Fitting an antibody to a charged surface of methyltransferase G

A surface rich in charged side chains poses a chemical problem: water already solvates it well, so a binder must compensate for the water it displaces. Our target, ribosomal RNA small subunit methyltransferase G from Rhodobacterales, offers such a site, with acidic and basic loops beside short stretches of strand. The binder is an antibody Fv with a heavy chain (HC) and a light chain (LC), each numbered sequentially. Residues without a chain label belong to the target.

Target sequence: MDPQAELREADVDVSRETVETLEQYVRLLRTWNTKINIVAPGTVRDAWSRHIVDSAQLFPMMREGQHWLDVGSGGGLPGLVVAILAKEDARDLEVTCVESDARKCAFMRTVARELKLPVQILRARVEELEPQRADVISARALTQLPGLLDIASRHLSDGGVALFPKGEKYALEVEKARERWTFRCEQVQSKTHPDAVVLKIGDLRRA

Starting design: VH: QVQLVQSGAEVKKPGESVKVSCKASGYTFTSYFIHWVRQAPGQGLEWMGWINPLTGVAQYNEKFKGRVTITADKSTSTAYMELSSLRSEDTAVYYCARKDYGFKYWGQGTTVTVSS VL: DIQMTQSPSSLSASVGDRVTITCKASQNINDRLAWYQQKPGKAPKLLISSATKLQSGVPSRFSGSGSGTDFTLTISSLQPEDFATYFCQQVRPDRNTFGQGTKVEIK

Here is the predicted structure of the unmutated complex.
Amino acid sequence: MDPQAELREADVDVSRETVETLEQYVRLLRTWNTKINIVAPGTVRDAWSRHIVDSAQLFPMMREGQHWLDVGSGGGLPGLVVAILAKEDARDLEVTCVESDARKCAFMRTVARELKLPVQILRARVEELEPQRADVISARALTQLPGLLDIASRHLSDGGVALFPKGEKYALEVEKARERWTFRCEQVQSKTHPDAVVLKIGDLRRA
Amino acid sequence: QVQLVQSGAEVKKPGESVKVSCKASGYTFTSYFIHWVRQAPGQGLEWMGWINPLTGVAQYNEKFKGRVTITADKSTSTAYMELSSLRSEDTAVYYCARKDYGFKYWGQGTTVTVSS
Amino acid sequence: DIQMTQSPSSLSASVGDRVTITCKASQNINDRLAWYQQKPGKAPKLLISSATKLQSGVPSRFSGSGSGTDFTLTISSLQPEDFATYFCQQVRPDRNTFGQGTKVEIK
């Protein structure tokens, strides 16, 4: 399928220039993944759908805010994809990617330099980081939802929103999280995985 | 109400630098970027760059990279644009602006005149 | 680099006239275009965002149309306060690009 058409099906409308930038990111990802395991090797052949489109779908889910924090960013998924999309959007947006692994940070810094992305890459454990006051927090498969909400409570600004991709067992994770947290939760159907959702979480308070 | 209030007019000689201030009020300063745009006499508008006041990260129009520095002071809710190595072609009105699906909020403008 | 070209550079019109100003982008920018009005000695005023979205407080005689590369600002019935210079702007990553402006003068 046409890469630009796949993005449009996920509500991401971008120029051919941005598609080319994302393809350059995929080429860098494939090259580095032969040396370090940034993403699971079984997903590399289908990186466009499994990683690019899967990450990009988060961008239109939050249309406000100026600071996006991607926690446990790894190879920059979704963080660097969001940063590439933000370059051609009318919205002012800066992305910060947090990753503790030095090699993954080196990869992300290489991508940011080569693609001229206005991103911050912070090599840190997120629990050791000073509160970031982010308007949007994303994290892909870092930990279970209650632990993600601990991170969100520390780093979200007032009125900020967390976007957490989750698999088919998301309802159990939400139920367990509500033992310790009150929050508004919207389940947005994943455009790349029919059994998955993105949890859009706001108004986070301890129960 | 959102307000952007700029420093007053400046007269400079070639080779000097100018630093224009933009004090924001009526909103959370660190929640929005501040952009700088200039307009030479009888000419169109030219984007110079932006700063995110929360992080201090700035980006510049390549035309000005090396001569322009944009900074922000969170404690005073004030952004600054400094342009160095001034030339007569830098004579313009300099604006700060804040985006809200286009540049909705503008400072009143600061006239910088560069003459020998 | 994306270039924005406005036409005409100036025009003369009478109160009540329908005025049309065009803006052409050198590349597809989808709907990421804004229109501004500027009077002498004043900062630009945002009229339209996202090619067609009229800003709050802007009279309904102003409308924007187009997408991709060709955009139009229309004033359906020109009023005395509409004599000004009008600018388009692309708001994509190369957002350093404004049109050169169109001066609307009284005939």

All structures and binding changes described here are computed predictions, not measurements. Each round mutates the baseline, the best design so far.

1. HC Tyr32Arg/Thr55Pro is predicted to be severely damaging. In the baseline, HC Tyr32 rests against Gln66, while HC Thr55 hydrogen-bonds to Glu94 and touches Gln120. Proline lacks the hydroxyl and constrains the backbone, which may disturb the loop. The variant has no reliable pose, so its contacts cannot tell us which mutation matters.

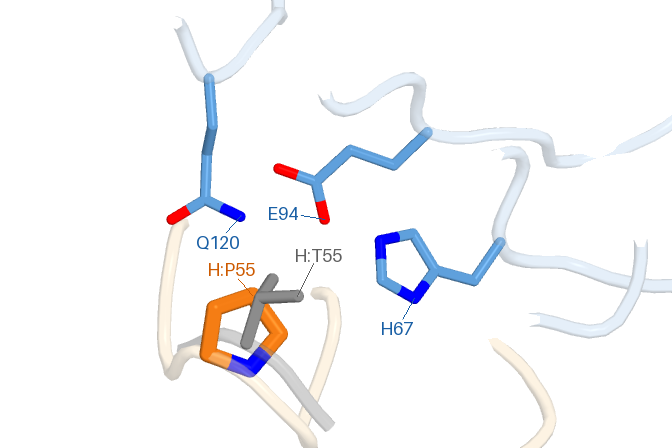
HC Thr55Pro, overlaid on the earlier pose near His67, Glu94 and Gln120, with the old side chain gray, the new one orange and target residues blue. Dashes in these pictures mark polar contacts in a single prediction; the text follows the consensus of the predictions, so the two can differ.

2. For HC Tyr32Ala/LC Val91Trp, the prediction is again heavily damaging. Alanine removes the ring that meets Gln66, and tryptophan adds bulk where LC Val91 lies against Ala90. Lost packing and crowding are both plausible, but no dependable complex emerges to distinguish them.

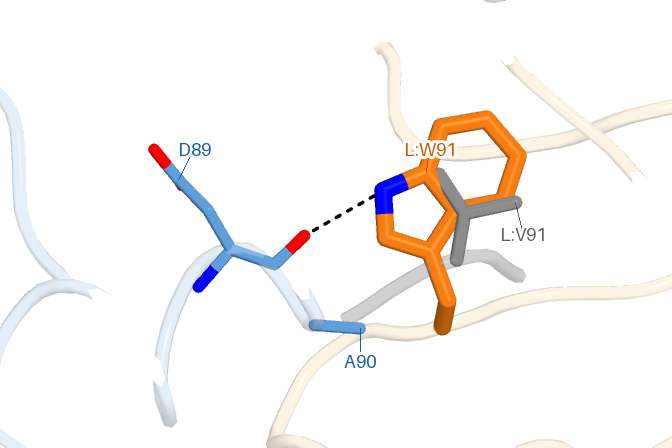
LC Val91Trp beside Asp89 and Ala90.

3. HC Phe33Glu/Tyr101Leu is predicted to be very damaging. HC Phe33 covers Asp92, Leu93 and Glu94, so glutamate would put an acid among acids. Leucine cannot reproduce the hydrogen bond from HC Tyr101 to the Arg63 backbone. These remain inferences, since the binding pose is unresolved.

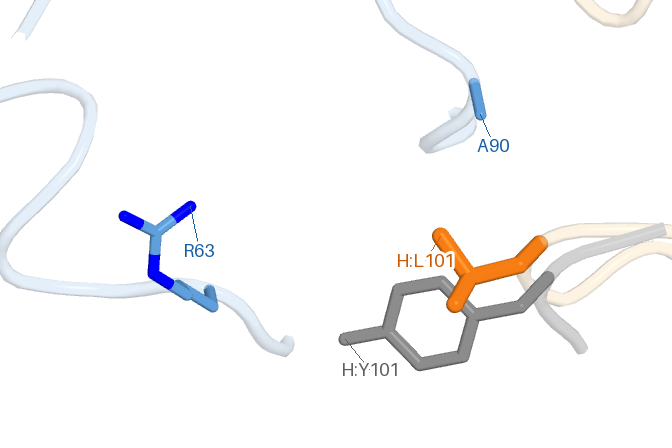
HC Tyr101Leu, overlaid on the earlier pose near Arg63 and Ala90.

4. HC Phe33Arg/LC Asp94Phe is predicted to be advantageous and becomes the baseline. HC Arg33 still packs against Asp92 and Glu94, but adds a salt bridge to Glu94 and hydrogen bonds to Gln66 and the Asp92 backbone. LC Asp94 had no persistent partner, whereas LC Phe94 reaches Asp92 and Pro118. The binder repositions, and HC His35 loses its hold on Asp92. Adding a base and removing an acid probably both suit this acidic patch, though their shares cannot be separated.

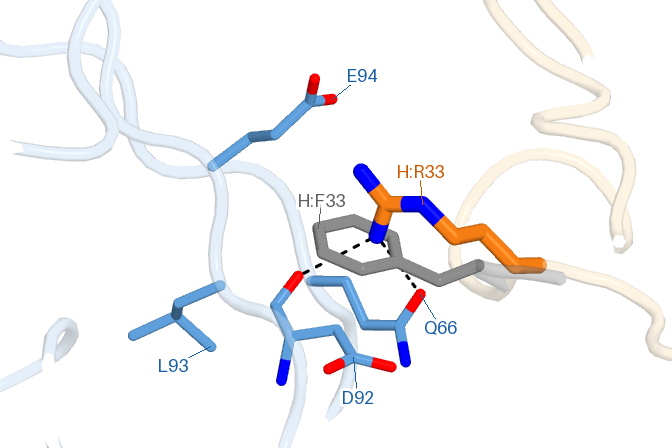
HC Phe33Arg with Gln66, Asp92, Leu93 and Glu94.

5. HC Asn52Ser/Thr55Val is also predicted to be advantageous and is carried forward. Serine preserves the hydrogen bond to Glu94. HC Thr55 no longer has a stable contact in the baseline, while the similarly sized but nonpolar valine settles against Pro118, Val119 and Gln120. As the pose moves, HC Arg33 gains a salt bridge to Asp92 and HC His35 regains its hydrogen bond there, although HC residues 28, 30 and 31 lose theirs.

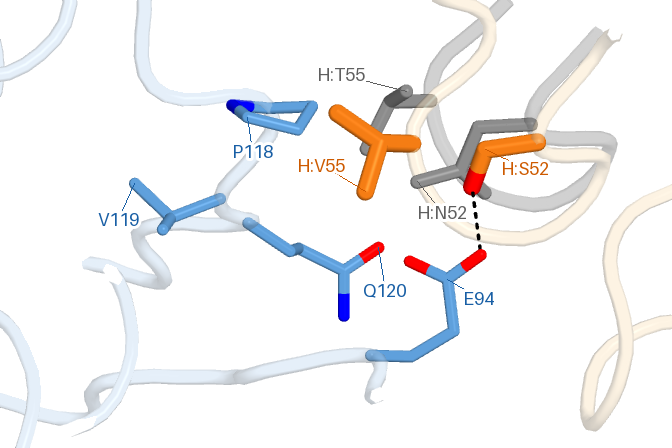
HC Thr55Val and Asn52Ser near Glu94, Pro118, Val119 and Gln120, with the old binder overlaid on the new pose.

6. HC Val55Thr/Lys99Arg is predicted to be damaging. HC Arg99 retains the lysine's salt bridge to Asp92 and adds a hydrogen bond to the Ala90 backbone. HC Thr55, however, keeps Gln120 while losing Pro118 and Val119. That lost nonpolar packing is the more visible cost, though arginine may contribute.

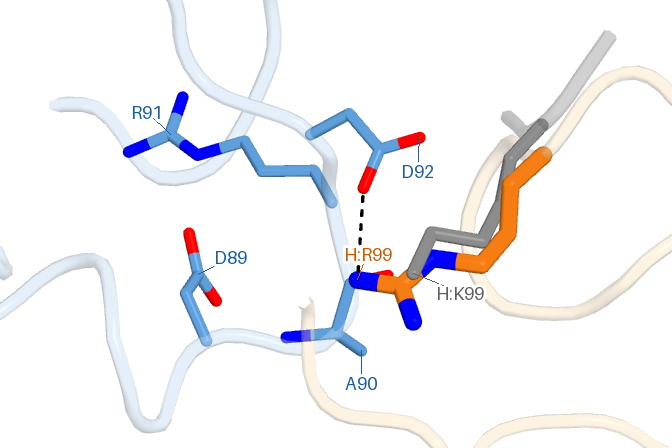
HC Lys99Arg beside Asp89, Ala90, Arg91 and Asp92.

7. The combination HC Trp50Pro/LC Arg92Tyr/LC Phe94Leu is predicted to be strongly damaging. Proline abandons the contact HC Trp50 makes with Pro118. Tyrosine touches Glu88 but cannot form the salt bridge of LC Arg92. LC Phe94, by now lying against Lys87 and Pro118, gives way to a leucine that only grazes Lys116 and Pro118. Any of these losses could matter.

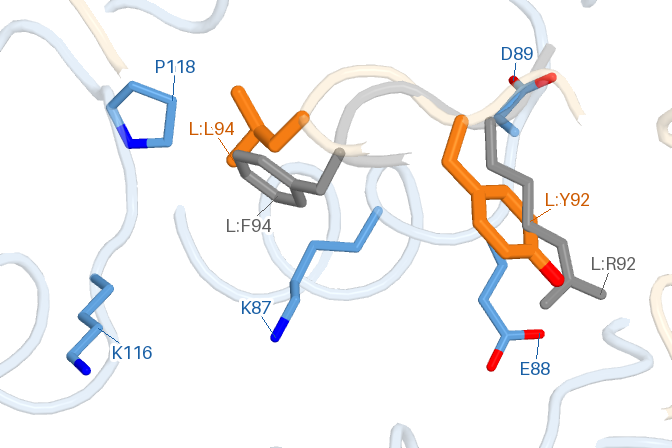
LC Arg92Tyr and Phe94Leu with Lys87, Glu88, Asp89, Lys116 and Pro118.

8. With HC Leu54Val/Tyr101Ile, the predicted effect is severely damaging. HC Leu54 spans His67, Glu94 and Gln120, which the shorter valine may not manage. Isoleucine has neither the ring nor the hydroxyl of HC Tyr101, which packs against Ala90 and Arg91 and hydrogen-bonds to Arg91 and the Arg63 backbone. No trustworthy pose is available to check either explanation.

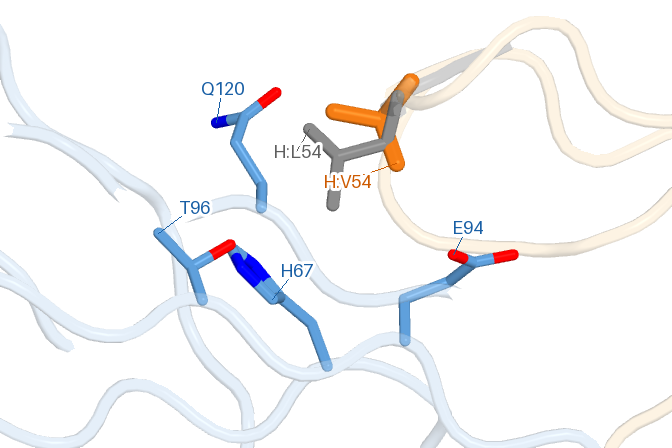
HC Leu54Val near His67, Glu94, Thr96 and Gln120.

9. HC Val55Glu/LC Arg32Lys is predicted to be highly damaging. Glutamate gives up the valine's packing and sits close to Glu94, where repulsion is likely. The pose shifts, breaking the bond from HC Ser52 to Glu94. LC Lys32 keeps the arginine's hydrogen bond to the Glu88 backbone but loses Ala90. The introduced acid looks like the larger problem, although it is not tested alone.

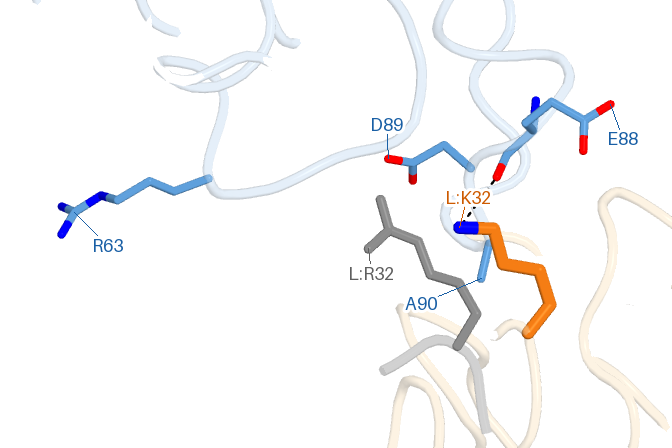
LC Arg32Lys with Arg63, Glu88, Asp89 and Ala90.

10. HC Val57Phe/LC Thr52Ser/LC Pro93Ser is predicted to be advantageous and gives a new baseline. HC Val57 touches only Pro118, while the larger ring extends over Lys116 and Leu117 too. LC residue 52 has no lasting contact in either form. LC Ser93 merely brushes Lys87, where proline packed against Lys87 and Asp89, but backbone hydrogen bonds appear from LC Phe94 to Lys87 and HC Tyr101 to Ala90. Broader packing and a freer loop may both help.

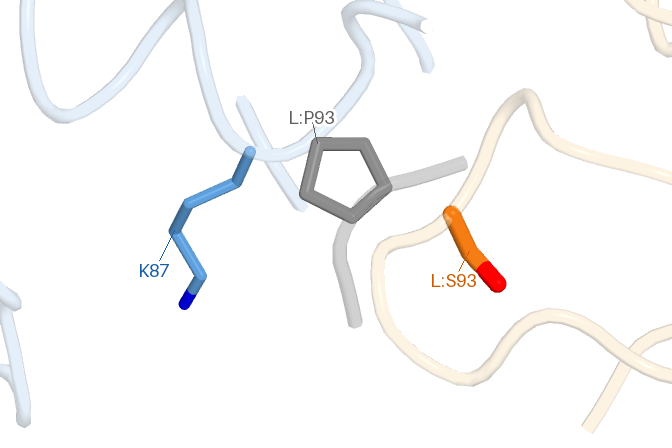
LC Pro93Ser beside Lys87, with the old binder overlaid on the new pose.

11. HC Val55Thr/LC Phe94Tyr is predicted to be damaging. Each mutation introduces a hydroxyl without gaining a hydrogen bond at that position. HC Thr55 keeps Val119 and Gln120 but again loses Pro118. LC Tyr94 still touches Lys87 but loses the backbone bond to it. Together with round 6, this suggests that valine suits HC position 55 better than threonine.

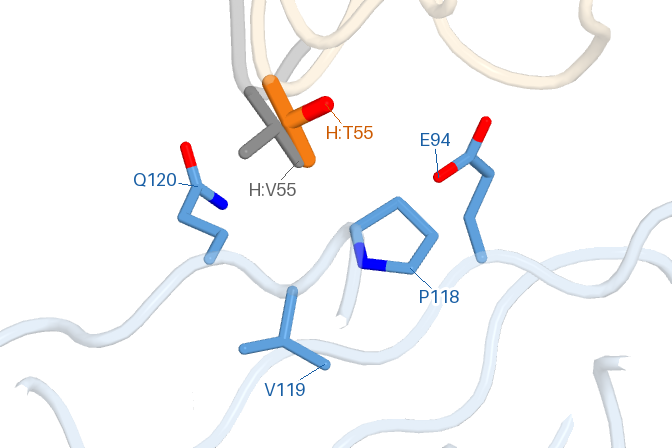
HC Val55Thr with Glu94, Pro118, Val119 and Gln120.

12. HC Val55Ile/Lys99Val is predicted to be very damaging. Isoleucine retains Pro118 and Gln120, losing Val119. HC Val99 touches Arg91 and Asp92 but cannot replace the lysine's salt bridge, and HC Tyr101 comes away from Ala90. Covering Asp92 while removing one of its countercharges is probably the main cost.

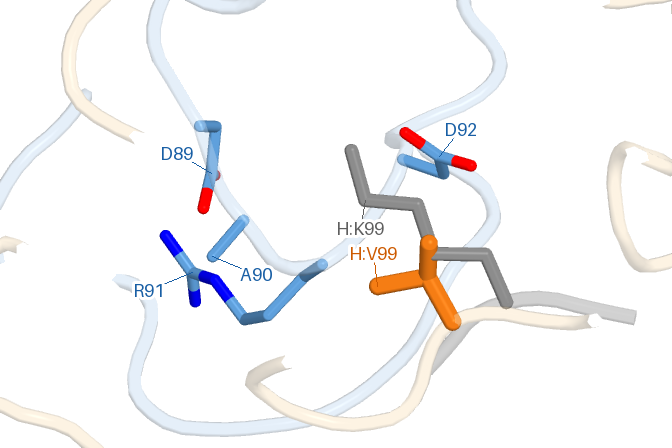
HC Lys99Val beside Asp89, Ala90, Arg91 and Asp92.

13. For HC Arg33Glu/Ser52Ala/Tyr101Lys, the prediction is heavily damaging. Glutamate reverses the charge that pairs with Asp92 and Glu94, and alanine removes a hydroxyl bonded to Glu94. Lysine puts a positive charge where HC Tyr101 meets Arg63, Ala90 and Arg91. Repulsion is plausible at both places, but the variant cannot be placed with confidence.

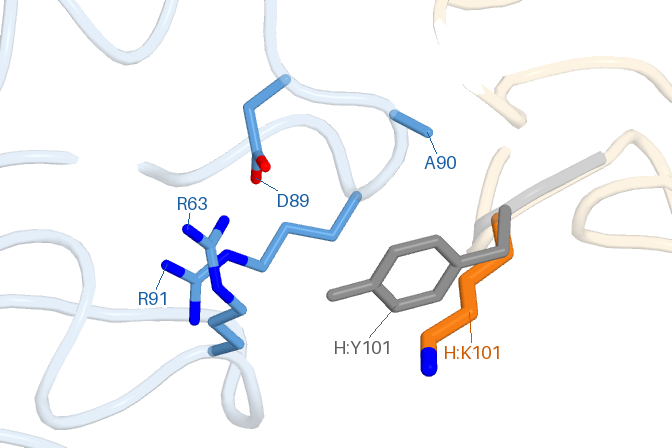
HC Tyr101Lys, overlaid on the earlier pose near Arg63, Asp89, Ala90 and Arg91.

14. HC Tyr32Met/Phe57Glu is predicted to be damaging. Methionine maintains the tyrosine's contact with Gln66. Glutamate loses the ring's packing on Lys116, Leu117 and Pro118, and finds no lasting salt bridge to the lysine. This patch appears to reward nonpolar contact more than opposite charge.

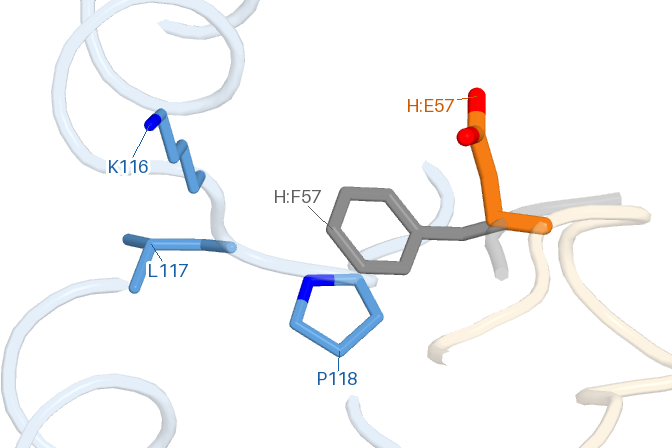
HC Phe57Glu near Lys116, Leu117 and Pro118.

15. HC Ser31Arg/LC Asn96Leu is predicted to be advantageous and is kept. HC Ser31 only skims Gln66 and Glu94, whereas arginine packs against His67 and Arg133 and hydrogen-bonds to His67 and the backbones of Gln132 and Arg133. These bonds may offset the like charge of Arg133. LC Leu96 packs on Ala90, where asparagine had no regular partner. The pose also adjusts, so neither mutation can take sole credit.

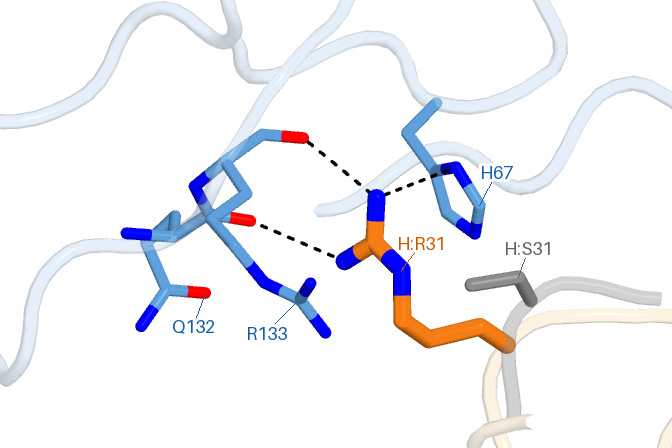
HC Ser31Arg with His67, Gln132 and Arg133.

The round 15 design is the best overall, with a confidently modelled interface and far better predicted binding than the start. It carries HC Ser31Arg/Phe33Arg/Asn52Ser/Thr55Val/Val57Phe and LC Thr52Ser/Pro93Ser/Asp94Phe/Asn96Leu.

Final design: VH: QVQLVQSGAEVKKPGESVKVSCKASGYTFTRYRIHWVRQAPGQGLEWMGWISPLVGFAQYNEKFKGRVTITADKSTSTAYMELSSLRSEDTAVYYCARKDYGFKYWGQGTTVTVSS VL: DIQMTQSPSSLSASVGDRVTITCKASQNINDRLAWYQQKPGKAPKLLISSASKLQSGVPSRFSGSGSGTDFTLTISSLQPEDFATYFCQQVRSFRLTFGQGTKVEIK

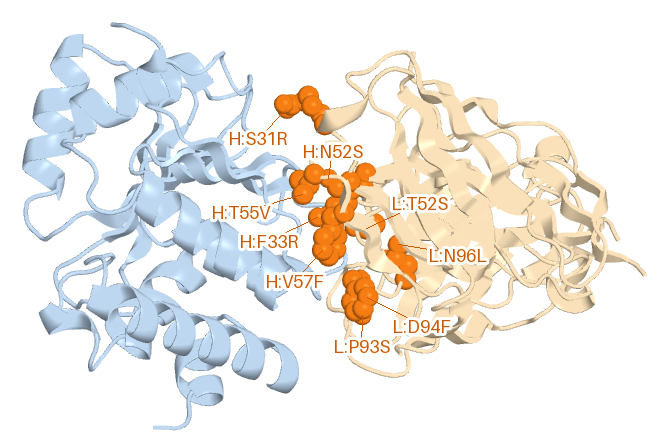
The whole final complex, with the target pale blue, the binder pale orange and side chains that differ from the start shown as orange spheres.

What does this target want? Because mutations always come in groups, preferences at single positions are inferred. At Asp92 and Glu94, the predictions favor positive charge from HC Arg33 and Lys99, supported by hydrogen bonds from HC His35 and Ser52. From Lys116 to Gln120 they favor nonpolar packing by HC Trp50, Leu54, Val55 and Phe57. Around the edges, the preferred design uses the long, hydrogen-bonding HC Arg31 at His67, HC Tyr101 at Glu64 and Gly65, LC Phe94 and Leu96 against Glu88 and Ala90, and LC Arg32 paired with Asp89.

The predictions argue against acids at HC positions 33, 55 and 57, a return to threonine at HC 55, and loss of the charge at HC 99. They also counsel keeping HC Tyr101, since every variant that replaces it lacks a reliable pose.